# Substitutions in a helical minibinder against a bacteriocin immunity protein

The starting design is a 77-residue, three-helix minibinder modelled against a bacteriocin immunity protein from *Schleiferilactobacillus harbinensis*.

Target sequence: MERKELIDLLKQMQFNQPNEKSMIDESIAALTAGNNVHQVLMNLGLQLNKLAVSRKISPEGLKLYMRLIKANQPTRSEAFGLSTLSWFPK

Starting design: SLEEIKEAIKEIIQKAKENGGSPELIKTLESNLQVVEEEEEEAEEESEEAREELEELAELILQFSIMILQYIINQNQ

Predicted complex (target, then binder):
């Protein structure tokens, strides 16, 4: 369900940049092959982060980047670990 | 503010190292901090519009840096 929903999302998005399309196709292939969903998401996020910081990310790539960030809300355990940051709400 | 974002990323880097983050993830976090620092110096001398655009990008960079730290913590839990 989570795996299928991610595959469906990636297939719905249209990418004109060949490098971004390749990232998406590789991620779909990895999900279909049964690779760990969290690892596929992080690897995709790392690639998009490189494009974003270099100002080479397309509008479509930026939308995916933001969606991945939003979808990764912290669990209660992760929120507890994050509470040691001076600026994080306790 | 950009100063708050930079300090937040520095704390994230420290916590990521303490939680055993991989060299790849630590390098990504350090690169994220460096980008914000370099862009801030350039934007301060240009325009308010350039500064606002940098703040939007820096907020996204911070949010992804938080995502990296969450990933590291989850792998150790």
């Amino acid at each position: 369900m989570e795996r299928k929903e991610l595959i469906d999302l990636l297939k719905q998005m249209q990418f004109n940049q060949p490098n971004e399309k390749s990232m998406i196709d590789e991620s779909i292939a990895a999900l279909t092959a049964g690779n760990n969903v969290h690892q596929v998401l992080m690897n995709l996020g790392l690639q998009l982060n490189k494009l974003a910081v270099s100002r080479k990310i397309s509008p479509e790539g930026l939308k995916l980047y933001m969606r991945l960030i939003k979808a990764n809300q912290p669990t209660r355990s992760e929120a507890f670990g994050l509470s040691t940051l001076s600026w994080f709400p306790k | 503010s950009l100063e708050e974002i930079k300090e937040a990323i520095k704390e994230i880097i420290q916590k990521a190292k303490e939680n055993g983050g991989s060299p790849e993830l630590i390098k990504t976090l350090e690169s994220n901090l460096q980008v914000v620092e370099e862009e801030e110096e350039e934007a301060e001398e240009e325009s308010e519009e350039a500064r606002e655009e940098l703040e939007e990008l820096a907020e996204l960079i911070l949010q992804f840096s938080i995502m990296i730290l969450q990933y590291i913590i989850n792998q150790n839990q």

Binder helix 3 supplies much of the interface. Its F64 lies against target G45, L46, N49, Y65 and I69, while its M67, I68 and Y71 gather around target M42. On helix 2, binder N32 hydrogen-bonds to target N49 and binder E39 forms a salt bridge with target R55. Helix 1 meets target L85, S86 and W87.

All structures and outcomes here are computed predictions, with no laboratory measurement behind them. Each variant is made from, and compared with, the best design so far, termed the incumbent. Residues belong to the binder unless identified as the target's.

## 1. N32Q/F64H

If N32Q/F64H is applied, binding is predicted to fall steeply. The variant cannot be placed reliably, so its contacts are unknown. Histidine is smaller and more polar than phenylalanine and may suit the largely nonpolar site around target L46 and I69 poorly. Lengthening N32 could also disturb its hydrogen bond to target N49. The starting design remains the incumbent.

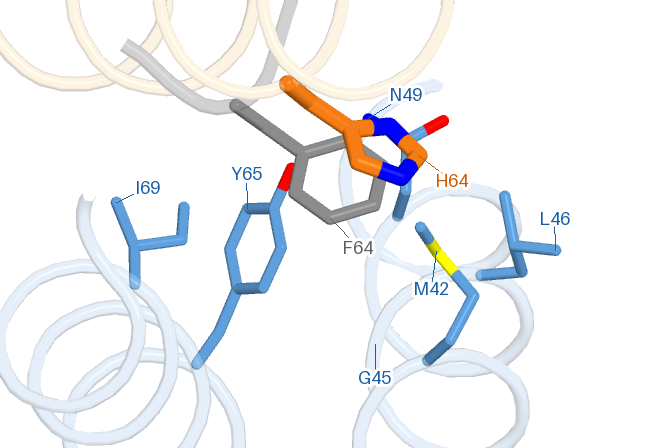
F64H beside target M42, L46, N49, Y65 and I69, with the old side chain gray, the new one orange and target residues blue. Throughout, dashed lines are the polar contacts of just the one model drawn; some don't hold up in repeat predictions, and the text doesn't count them.

## 2. E11D/L57N/Y71T

Against the incumbent, E11D/L57N/Y71T is predicted to give a far poorer binder. No dependable binding arrangement emerges. Beforehand, E11 hydrogen-bonds to target S86 and W87, L57 rests on target R55, and Y71 covers target H38 and M42. Shorter or more polar replacements may fail to maintain these contacts, although their effects cannot be separated. None is kept.

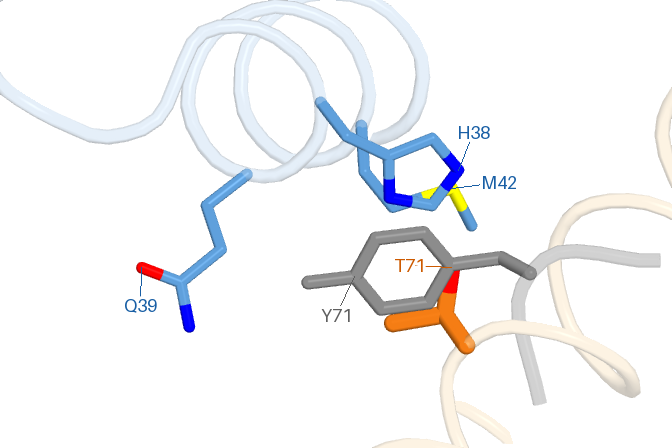
Y71T beside target H38, Q39 and M42.

## 3. E39L/I66K

Predicted affinity for E39L/I66K shows an improvement over the incumbent. L39 gives up the salt bridge to target R55 and only grazes that residue, but E42 takes over the pairing. L57 also loses its packing against target R55. K66 lies against target W87 as isoleucine did, plausibly through the hydrocarbon part of its side chain. These exchanges do not clearly explain the gain. Both substitutions are carried forward.

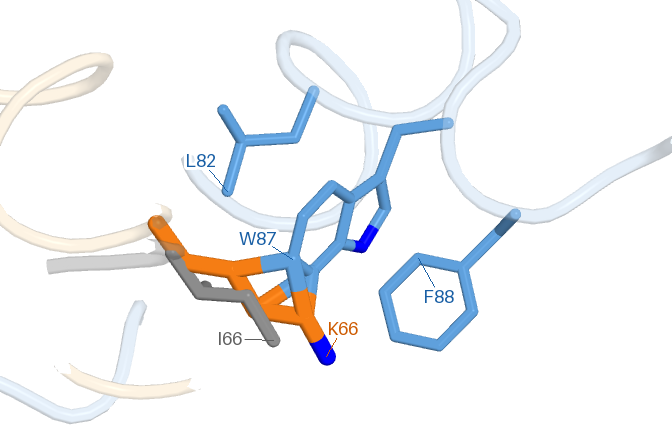
I66K beside target L82, W87 and F88.

## 4. L62F/K66Q

After L62F/K66Q, the binder is expected to bind about as before. L62 has no persistent contact in the incumbent, whereas F62 reaches target F88. Position 66 moves from target W87 to target L85, and N32 regains its hydrogen bond to target N49. Added contacts thus need not raise predicted affinity, and the incumbent stands.

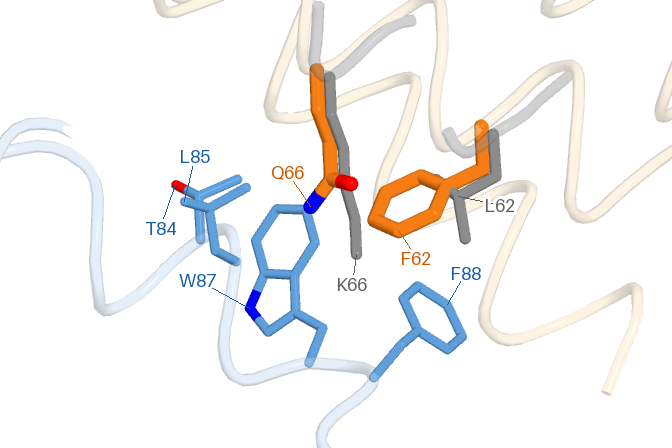
L62F and K66Q beside target T84, L85, W87 and F88.

## 5. E42K/Q70R

If E42K/Q70R is introduced, modelled binding goes down. R70 engages the target more than glutamine did, forming a salt bridge with target E78, hydrogen-bonding to the backbone of target N72 and touching target P74. However, K42 replaces the salt bridge to target R55 with a nearby like charge, and Y71 loses target Q39. In this pose, repulsion may outweigh the new contacts. The pair is discarded.

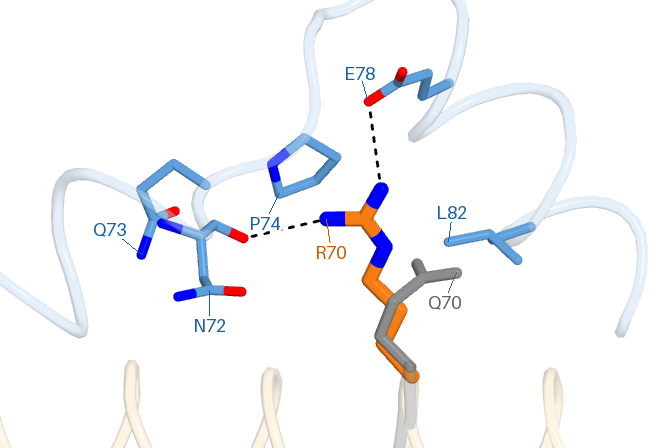
Q70R beside target N72, Q73, P74, E78 and L82.

## 6. E11W/F64N

Relative to the incumbent, E11W/F64N is predicted to leave a much weaker binder. Its position on the target is uncertain. E11 only brushes target S86 and W87 in the incumbent, whereas F64 is extensively engaged. Exchanging that ring for a small polar amide seems the likelier cause, though the bulky W11 may contribute. Neither substitution is retained.

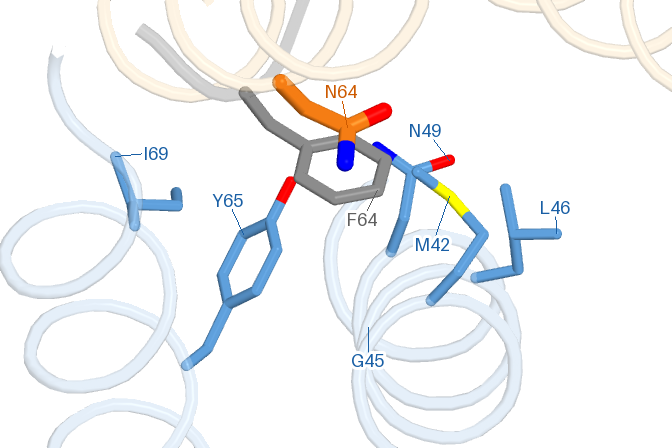
F64N beside target M42, G45, L46, N49, Y65 and I69.

## 7. L60A/Y71F

Computed affinity for L60A/Y71F shows a large decline from the incumbent. The contacts do not account for it: A60 keeps target M66 and adds target Y65, while F71 meets target H38, Q39 and M42 just as tyrosine did. N32 and M67 even gain contacts. Lost nonpolar volume at position 60 or the missing hydroxyl at position 71 could be responsible. The incumbent is unchanged.

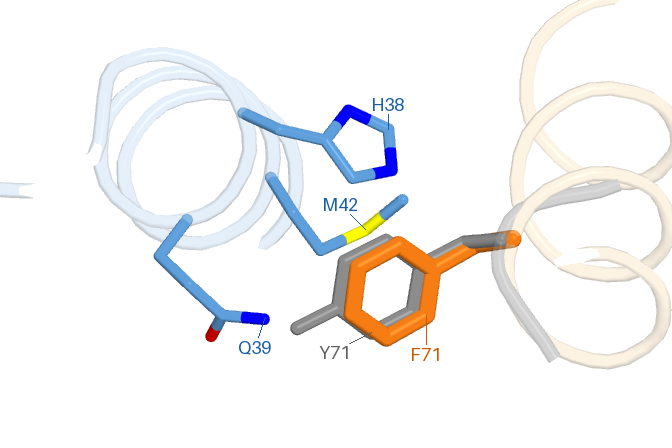
Y71F beside target H38, Q39 and M42.

## 8. L54F/F64W

After L54F/F64W, the binder is expected to bind far more loosely. No trustworthy complex is obtained. L54 is peripheral in the incumbent, just reaching target R55. Tryptophan keeps position 64 aromatic, but its larger ring system may not fit where phenylalanine lies over target G45. An effect of F54 cannot be excluded, and both substitutions are dropped.

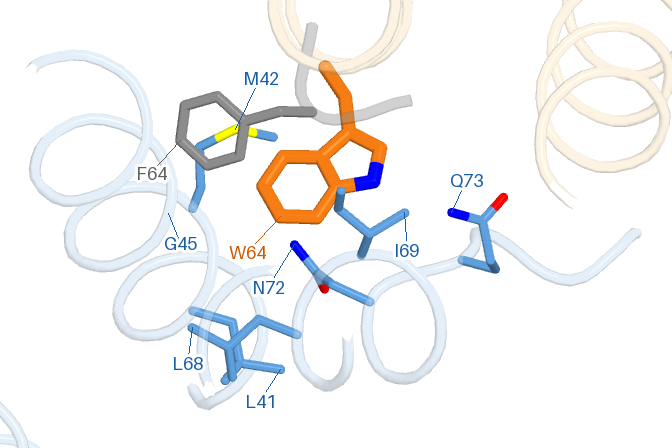
F64W beside target L41, M42, G45, L68, I69 and N72.

## 9. F64W/K66G

If F64W/K66G is applied, binding is predicted to drop sharply. The binder again lacks a well-defined placement. Seeing this with a different partner substitution strengthens the suspicion that W64 fits poorly. Still, G66 removes the side chain that lay against target W87 and may destabilize helix 3, since glycine favors flexible backbones. The incumbent stays.

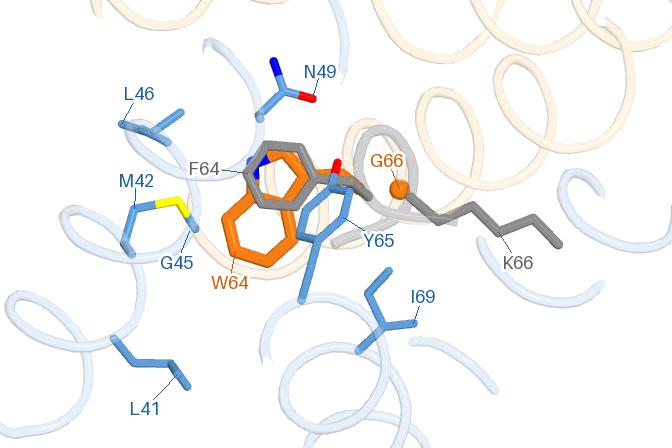
F64W and K66G, with target M42, G45, L46, N49, Y65 and I69.

## 10. E42K/L57F

Against the incumbent, E42K/L57F is predicted to give a better binder. The pose shifts. Where L57 only skimmed target A52 and R55, F57 nestles among target A52, L85, W87 and F88. V35 and L39 now also meet target W87, and N32 hydrogen-bonds to target N49, while I61 loosens from target V53.

K42 loses the salt bridge but now lies near target S86 and W87, apparently escaping the repulsion seen in variant 5. The new aromatic cluster is a plausible source of the gain, although L57F is not tested alone. This variant becomes the incumbent.

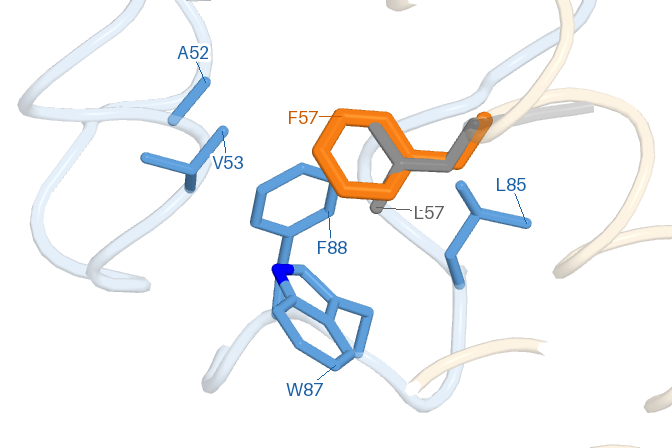
L57F beside target A52, V53, L85, W87 and F88, with the old binder superposed on the new pose.

## 11. F64E/Y71W

Predicted affinity for F64E/Y71W falls far below that of the incumbent. The variant has no reliable docked arrangement. Glutamate would put a charge where F64 contacts target M42, L46, Y65 and I69, and shedding water from a carboxylate in such a site is generally costly. W71 might also crowd target H38, Q39 and M42. Neither is adopted.

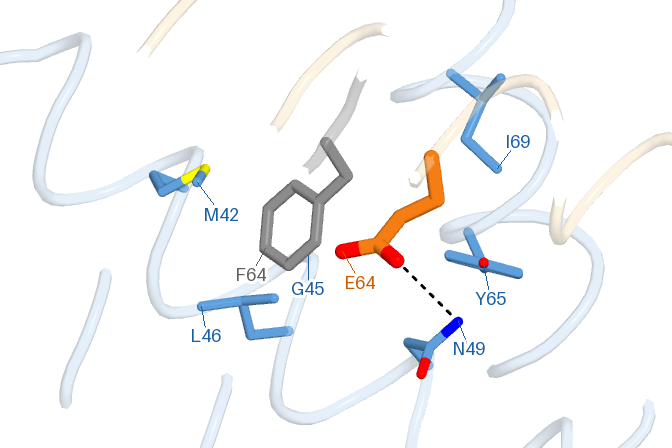
F64E beside target M42, G45, L46, N49, Y65 and I69.

## 12. L39F/K42P

After L39F/K42P, the binder is expected to bind more loosely. The pose moves, and position 39 trades its packing against target W87 for a glancing contact with target R55. P42 makes no lasting contact. V35 also loses target W87, and E53 and F57 lose target L85. Proline may distort helix 2, or the larger F39 may displace it from the target loop. The incumbent is retained.

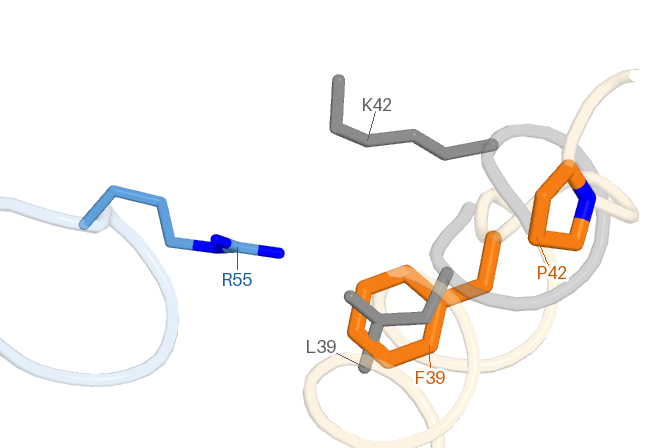
L39F and K42P near target R55, with the old binder superposed on the new pose.

## 13. V35W/F64L

If V35W/F64L is introduced, computed binding weakens greatly. The resulting complex is too uncertain to assign contacts. Leucine keeps position 64 nonpolar but lacks the broad, flat face of phenylalanine, so hydrophobicity alone may be insufficient. Alternatively, tryptophan may be too large for the place V35 occupies against target V53 and W87. The pair is set aside.

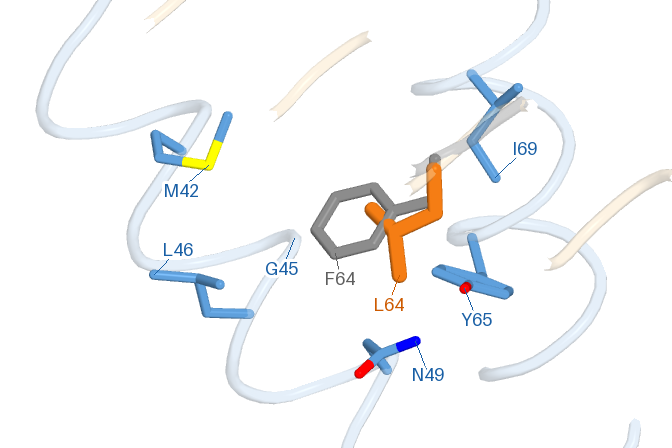
F64L beside target M42, L46, N49, Y65 and I69, with the variant superposed on the earlier design's pose.

## 14. S31T/E56A/I61L

Compared with the incumbent, S31T/E56A/I61L is predicted to yield a stronger binder. S31 has no regular partner, whereas T31 rests on target V53, perhaps through its added methyl group. Position 56 gives up target F80 and lightly touches target L82. L61 remains in marginal contact with target V53 and Y65 and also grazes target N49, while F57 loses target L85. The T31 contact offers one explanation, but no variant isolates it. All three substitutions enter the incumbent.

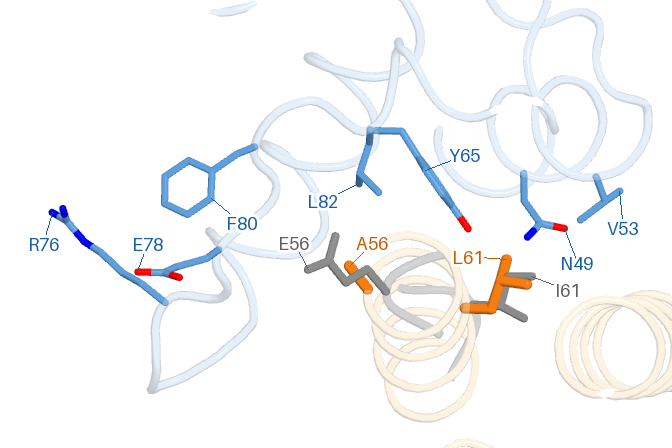
E56A and I61L, with target N49, V53, Y65, F80 and L82.

## 15. T31K/L60F

Modelled affinity for T31K/L60F shows a steep decline from the incumbent. K31 preserves the contact with target V53. L60 spans target Y65, M66 and I69, but F60 keeps only target M66, and I68 separates from target M42. The rigid ring may prevent helix 3 from seating closely, though the new charge at position 31 could also matter. Neither change is kept.

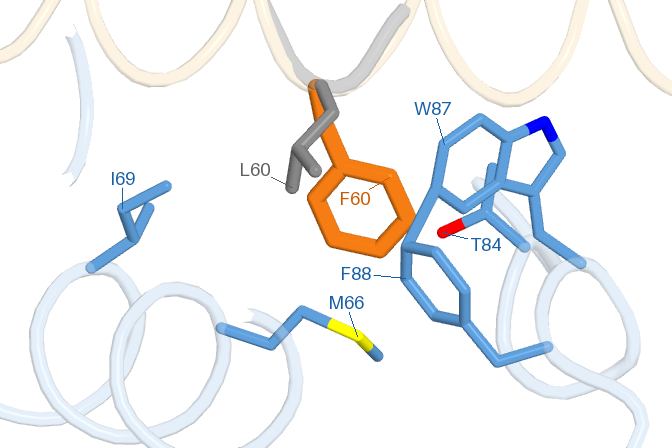
L60F with target M66, I69, T84, W87 and F88, the old binder superposed on the new pose.

## 16. A8G/Q63N

After A8G/Q63N, the binder is expected to bind much as it did. Position 8 has no consistent target contact as either alanine or glycine. Q63 lightly touches target I69 and Q73, and the shorter N63 settles against the latter. Exchanging one amide for another at this loosely engaged position appears to be tolerated. The incumbent remains.

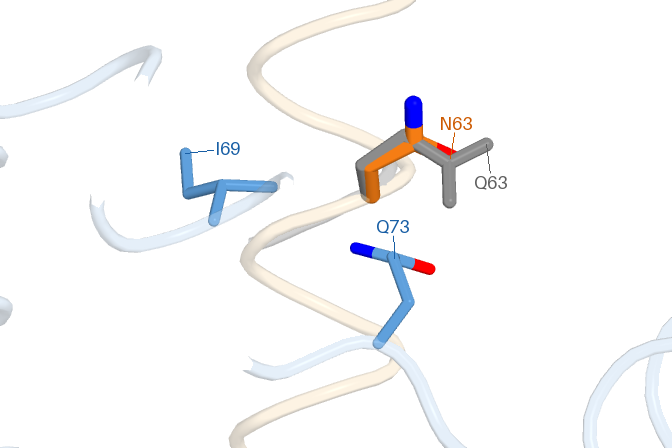
Q63N beside target I69 and Q73, with the old binder superposed on the new pose.

## 17. I12V/E37K/Q63N

If I12V/E37K/Q63N is applied, predicted binding stays essentially flat. Positions 12 and 37 lack stable target contacts before and after, which may explain why even a charge reversal is tolerated. N63 makes a backbone hydrogen bond to target Q73, and F57 regains target L85, without evident net benefit. These substitutions are not carried forward.

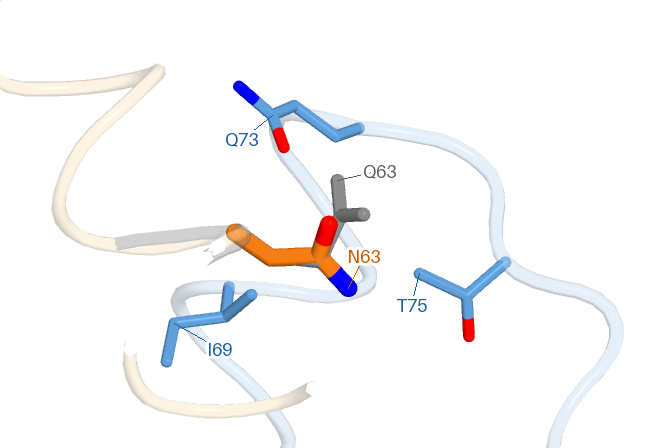
Q63N beside target I69, Q73 and T75.

## Final design and the target's preferences

The best design overall is variant 14, which carries S31T/E39L/E42K/E56A/L57F/I61L/I66K relative to the start. It is predicted to bind far better than the starting design, and its interface is modelled with confidence.

Final design: SLEEIKEAIKEIIQKAKENGGSPELIKTLETNLQVVEELEEKAEEESEEAREELEAFAELLLQFSKMILQYIINQNQ

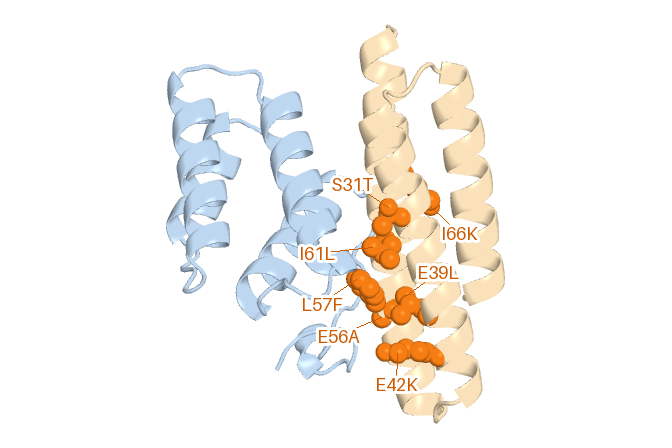
The final complex, with the target pale blue, the binder pale orange and side chains that differ from the start as orange spheres.

The predictions favor phenylalanine at binder position 64, seated among target M42, G45, L46, N49, Y65 and I69. Every variant with histidine, asparagine, glutamate, leucine or tryptophan there is predicted to bind far more weakly, although each also carries a second substitution. Along the same helix, the favored design keeps L60 against target Y65, M66 and I69, and M67, I68 and Y71 around target M42. Variants containing A60, F60 or T71, F71 or W71 fare poorly, with the same caveat.

At target W87 and F88, the predictions favor an aromatic F57, supported by the medium-sized aliphatic V35 and L39 against target W87. Helix 2 completes the interface with L25 and T28 on target L46, a small branched T31 on target V53, and the N32 amide hydrogen-bonded to target N49.

On this evidence, it is prudent to avoid resizing the closely packed helix 3 residues or placing polar groups at position 64. Proline in helix 2 and a positive charge held close to target R55 are also suspect. Positions 8, 12, 37 and 63 appear tolerant of the changes that leave this core intact, and extra peripheral contacts do not reliably improve predicted binding.